Engineer: The target is spore coat protein Z from an Acholeplasmataceae bacterium: MTYERNSFTKFKDRNCILDTIIKVDQAQKEALMEKECDTCERSLLQKIFNTRPVTFYLCDGKPFKVDVPGEPQDTTFFRIEEIRGDCVLLRILVKKGPSWDCTDFTVLLSIDCICAIQCFPPIWCEKCGKKRHGY

The starting nanobody is: EVQLVESGGGLVQAGGSLRLSCAASGFTDDSPTMYWYRQAPGKEREWVAAISGGGRAFYADSVKGRFTISRDNSKNTVYLQMNSLKPEDTAVYYCNVIEYPAPTDENEYWGQGTQVTVSS

How does it sit?

Analyst: The structures here are computed rather than measured, as is every verdict on binding. Numbering runs sequentially along each chain, not by an antibody scheme.

In the binder's CDR1, D29 and D30 form salt bridges with target K65 and K62 respectively, and S31 hydrogen-bonds to K65. Binder T33, Y35, A50 and F58 gather around target P72, while R56 in CDR2 pairs with target D67. In CDR3, the I98 backbone bonds to target Q73, and Y100 rests against target F77 and K95. This design is the reference until another beats it.

Engineer: Would R56H+P101I help or hurt the interaction?

Analyst: Hurt, by prediction. Binder R56 has both the salt bridge to target D67 and a hydrogen bond to the target's V68 backbone, while P101 in CDR3 only grazes target T76 and F120. The variant cannot be placed reliably, so its contacts are unknown. Histidine, shorter and mostly neutral, may be a poor stand-in for arginine.

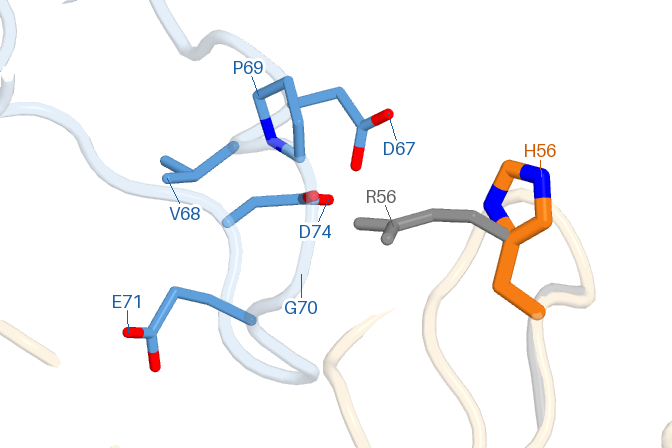
R56H overlaid on the reference pose near target D67 and V68, with the old side chain gray, the new one orange and target residues blue. Throughout, dashed lines are the polar contacts of just the one model drawn; the discussion ignores those that don't recur across predictions.

Engineer: Does S52L+R56K+P101T make this a better binder?

Analyst: No, a worse one is predicted, with no dependable pose. Lysine keeps the charge at binder 56 but lacks arginine's broad hydrogen-bonding group. Leucine adds bulk in CDR2 where S52 just brushes target P72. Either could matter, as could losing the proline.

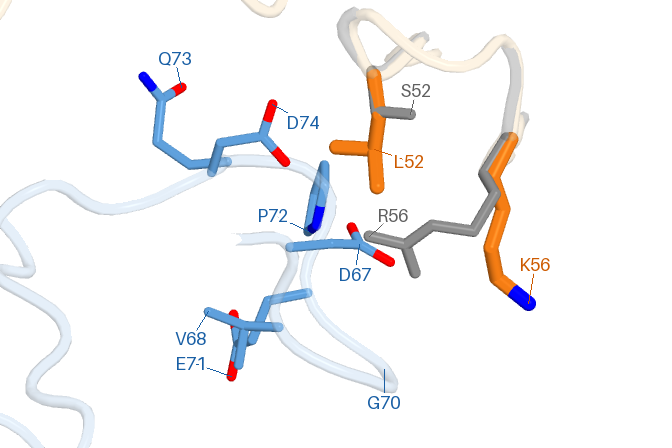
R56K and S52L overlaid on the reference pose near target D67 and P72.

Engineer: What's the binding outcome of R56N+P101I?

Analyst: A predicted reduction, and the new contacts are unresolved. Asparagine cannot form a salt bridge with target D67. However, every design so far also replaces binder P101, whose ring may shape CDR3, so the causes stay entangled.

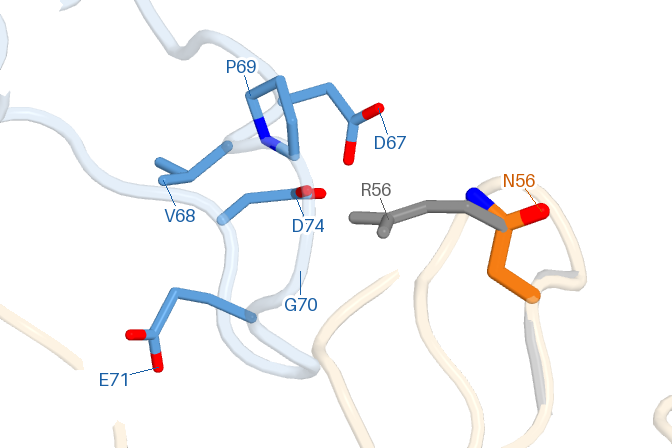
R56N overlaid on the reference pose beside target D67 and V68.

Engineer: Does F58V+P101M tend to improve or spoil binding?

Analyst: It tends to spoil it in the predictions. In CDR2, the F58 ring lies against target G70, E71 and P72. Valine probably covers less of that loop, but with no trustworthy pose and P101 also replaced, that is an inference.

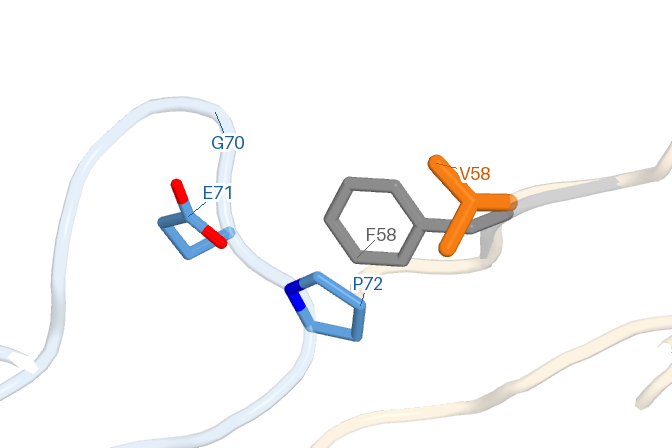
F58V overlaid on the reference pose against target G70, E71 and P72.

Engineer: Say what D30Y+S31Q+P101V does to the interaction.

Analyst: It is expected to loosen it. Tyrosine removes the charge that pairs binder D30 with target K62, and glutamine may be too long to copy serine's bonding to target K65. No clear pose emerges to separate these from the proline change.

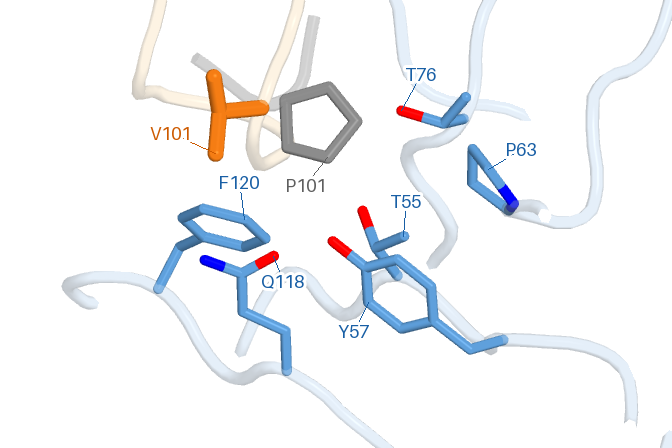
P101V overlaid on the reference pose near target T76 and F120.

Engineer: Would S31D+Y35L+S52R help or hurt?

Analyst: Hurt, as modelled. Binder Y35 leans on target P72 and hydrogen-bonds to Q73, and leucine has neither its ring nor its hydroxyl. Arginine at 52 may crowd the same loop. Aspartate at 31 could in principle attract target K65, but the placement is too uncertain to tell.

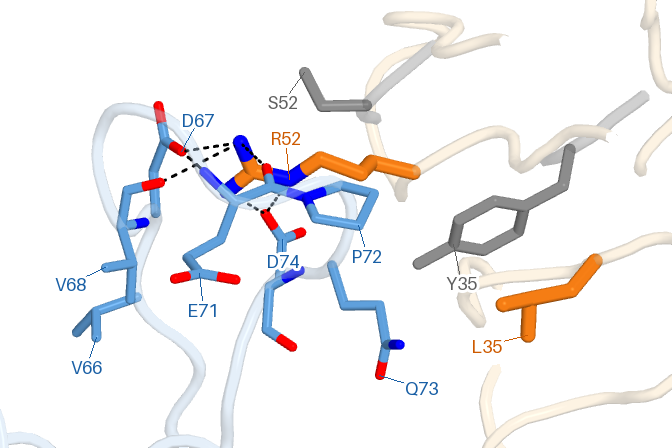
S52R and Y35L with target D67, P72 and Q73.

Engineer: Does G53K+R56N make a better binder?

Analyst: No, it is computed to be worse, without a settled pose. Binder P101 stays this time, so the loss traces to CDR2. G53 barely reaches target D74. Lysine might suit that acid, but it may not fit, or may not repay the lost pairing of R56 with target D67.

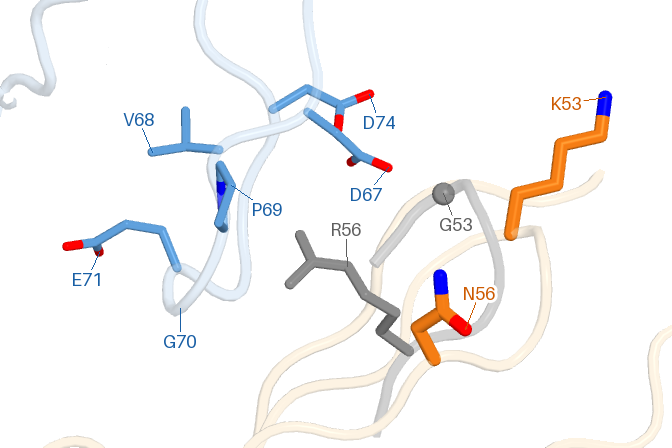
R56N and G53K with target D67, V68 and D74.

Engineer: What's the outcome of F58R+Y100W?

Analyst: A reduction in predicted binding. Arginine replaces the binder's flat ring on target G70 to P72 with a flexible, charged chain. Tryptophan enlarges the ring that meets target F77 and K95. Either could upset the packing, though neither can be located with confidence.

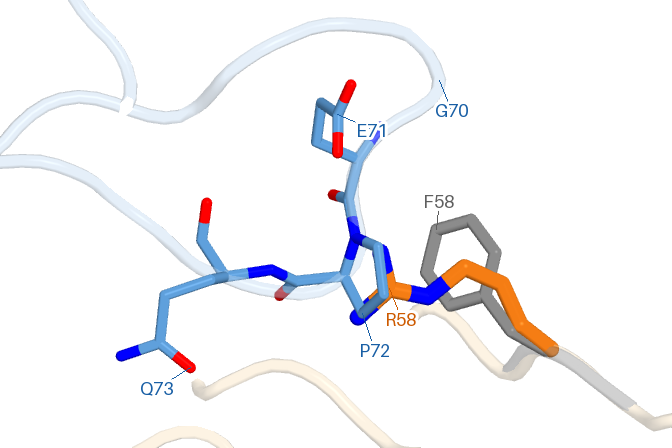
F58R overlaid on the reference pose near target G70, E71 and P72.

Engineer: Tell me whether D29N+S31T tends to improve or spoil binding.

Analyst: It tends to spoil computed binding. Both original CDR1 residues hold target K65. Asparagine drops the charge behind the salt bridge, and threonine adds a methyl beside the bonding hydroxyl. Even these mild changes leave no reliable pose, which suggests an exacting fit around that lysine.

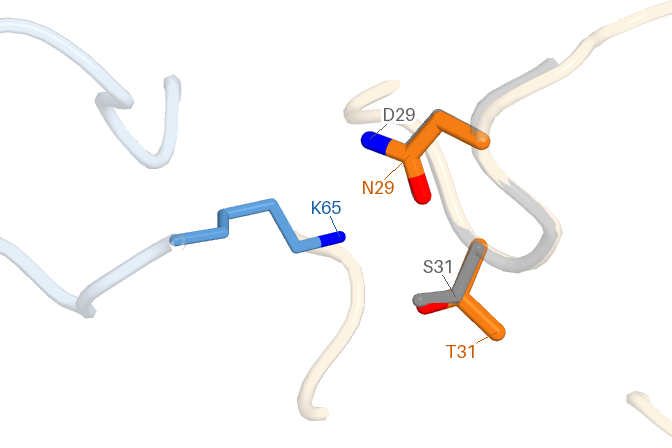
S31T and D29N overlaid on the reference pose beside target K65.

Engineer: Say what R56N+F58W does to the interaction.

Analyst: It loosens the modelled interaction, and the new contacts are undetermined. Target D67 again loses its positive partner. Tryptophan keeps a ring available for target P72, but it cannot be judged apart from R56N.

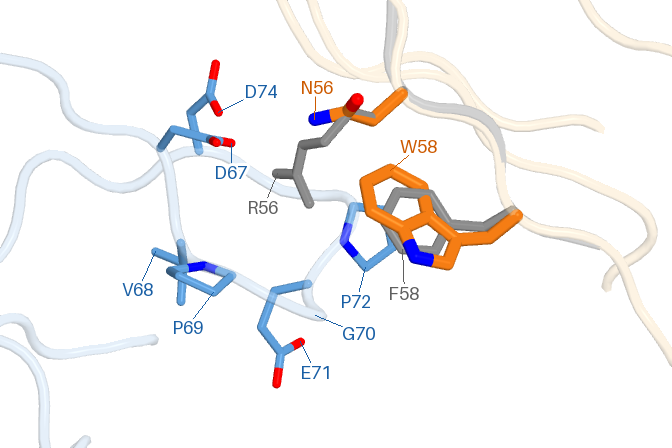
F58W and R56N overlaid on the reference pose near target D67 and P72.

Engineer: Would D30A+Y35H help or hurt?

Analyst: Hurt, according to the prediction. Alanine cannot replace the binder's salt bridge to target K62, and histidine may be too short to both cover target P72 and bond to Q73 as tyrosine does. No firm pose confirms either explanation.

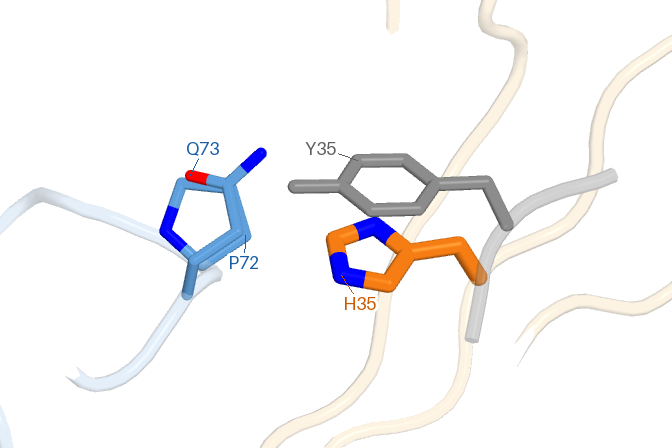
Y35H with target P72 and Q73.

Engineer: Does T33L+Y35I+R56Y make a better binder?

Analyst: No, a worse one is expected. Binder T33 bonds to the backbone of target P72 and nestles against P72 and Q73. The design strips the hydroxyls from 33 and 35 and the charge from 56, and has no convincing placement. Hydrophobic bulk seems a poor exchange for those polar contacts.

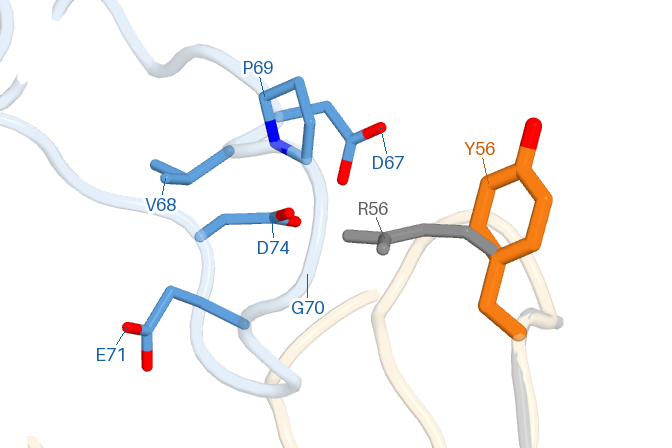
R56Y overlaid on the reference pose near target D67 and V68.

Engineer: What's the outcome of T33N+F58K+N107Y?

Analyst: A computed reduction in binding. Binder T33 and F58 both touch target P72, and asparagine and lysine plausibly fit its ring less well. N107 in CDR3 has no steady contact to lose, and the variant's pose is too doubtful to show what tyrosine does there.

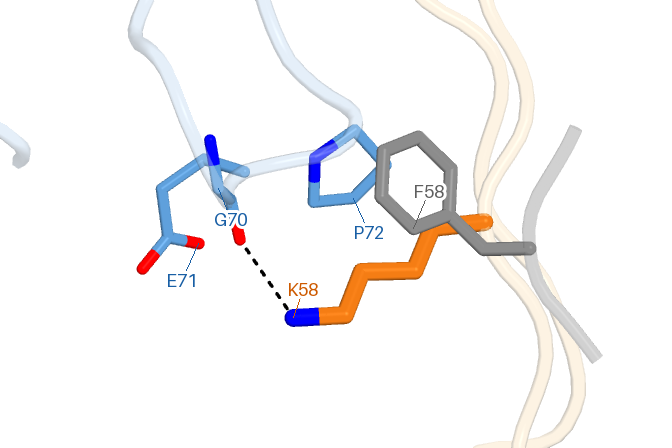
F58K with target G70, E71 and P72.

Engineer: Does A102S+N107R+E108D tend to improve or spoil binding?

Analyst: It improves predicted binding greatly, and this design becomes the reference. None of the original CDR3 residues at these positions touches the target steadily. Now S102 packs against target F120, while R107 and D108 still make no lasting contact. Elsewhere, binder Y100 gains packing against target W100, and binder D29 comes near the like charge of target D74.

CDR3 may be settling better onto the aromatic patch, but the contacts don't fully explain so large a gain, and no single change can take the credit.

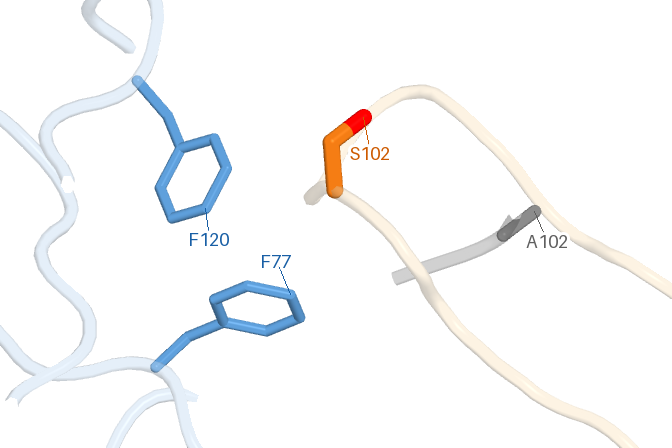
A102S near target F77 and F120, with the old binder overlaid on the new pose.

Engineer: Say what S52L+F58A+I98K does to the interaction.

Analyst: It loosens it sharply in the prediction, leaving no credible pose. Alanine removes the binder's ring from target E71 and P72, and leucine enlarges a residue that only skims target D67 and P72. Binder I98 bonds to target Q73 through its backbone, which lysine retains, so any harm there would presumably be indirect.

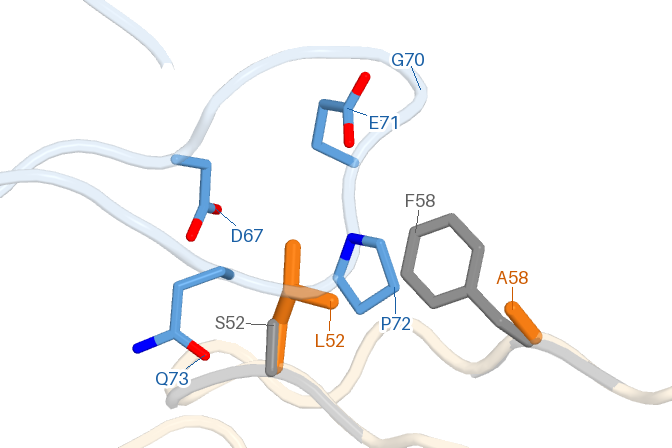
F58A and S52L overlaid on the reference pose near target D67, E71 and P72.

Engineer: Would G54Y+D105E help or hurt?

Analyst: Help, by prediction, and both changes join the reference. In CDR2, G54 hardly meets target D67, whereas Y54 lies across target K65, V66, D67 and D74 and hydrogen-bonds to the K65 backbone. Binder G53 gains a backbone bond to target D74, and binder D29 no longer sits close to that acid.

Position 105 in CDR3 has no steady contact before or after. Tyrosine filling unused space is therefore the likelier cause, though it is not tested alone.

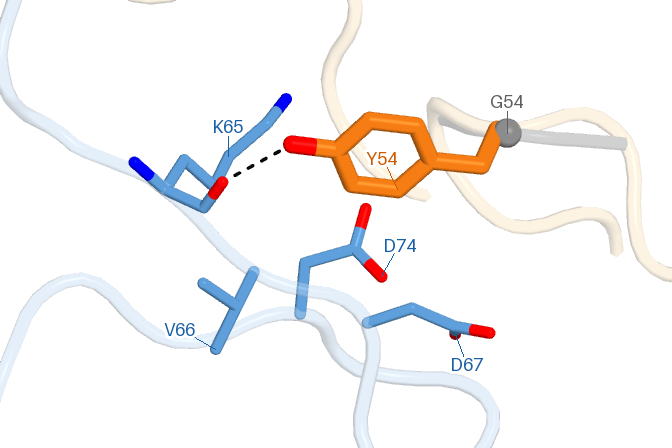
G54Y with target K65, V66, D67 and D74.

Engineer: Does D29E+G53M+P103I make a better binder?

Analyst: No, a far worse one is predicted. In the reference, binder D29 pairs with target K65, and G53 bonds to target D74. P103 in CDR3 sits among target P53, F77, W100 and F120, with a backbone bond to W100. Glutamate lengthens the acid, methionine restricts a flexible backbone, and isoleucine gives up proline's rigid ring. Any of these could disturb the fit, and the variant cannot be positioned well enough to say which.

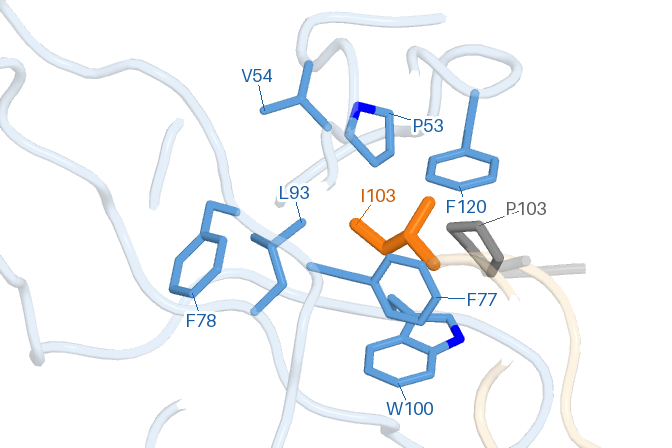
P103I overlaid on the reference pose among target P53, F77, W100 and F120.

Engineer: Which design is best overall?

Analyst: The one carrying G54Y+A102S+D105E+N107R+E108D. It is predicted to bind far better than the start, with moderate confidence in the modelled interface.

Its sequence is: EVQLVESGGGLVQAGGSLRLSCAASGFTDDSPTMYWYRQAPGKEREWVAAISGYGRAFYADSVKGRFTISRDNSKNTVYLQMNSLKPEDTAVYYCNVIEYPSPTEERDYWGQGTQVTVSS

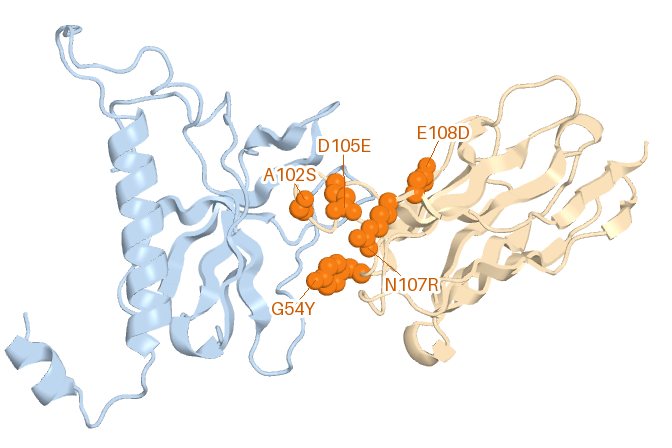
The final complex, with the target pale blue, the binder pale orange and side chains that differ from the start as orange spheres.

Engineer: What does this target want from a binder?

Analyst: The predictions favor matched charges: aspartates at binder 29 and 30 for target K65 and K62, supported by a small hydroxyl at 31, and arginine at 56 for target D67. Around target P72 and Q73, they favor the binder's hydrogen-bonding T33 and Y35, small A50, aromatic F58 and the I98 backbone. Glycine at 53 beside tyrosine at 54 extends the grip to target D74 and the stretch from K65 to D67.

On the target's aromatic patch of F77, W100 and F120, they favor binder Y100, S102 and P103, with R107 and D108 present for no demonstrated reason of their own.

They disfavor combinations that remove the paired charges, strip rings or hydroxyls from around target P72, or replace the CDR3 prolines. Since every design changes several residues, each single-position preference remains an inference. The predicted gains come from keeping the established contacts and changing positions that made little or none.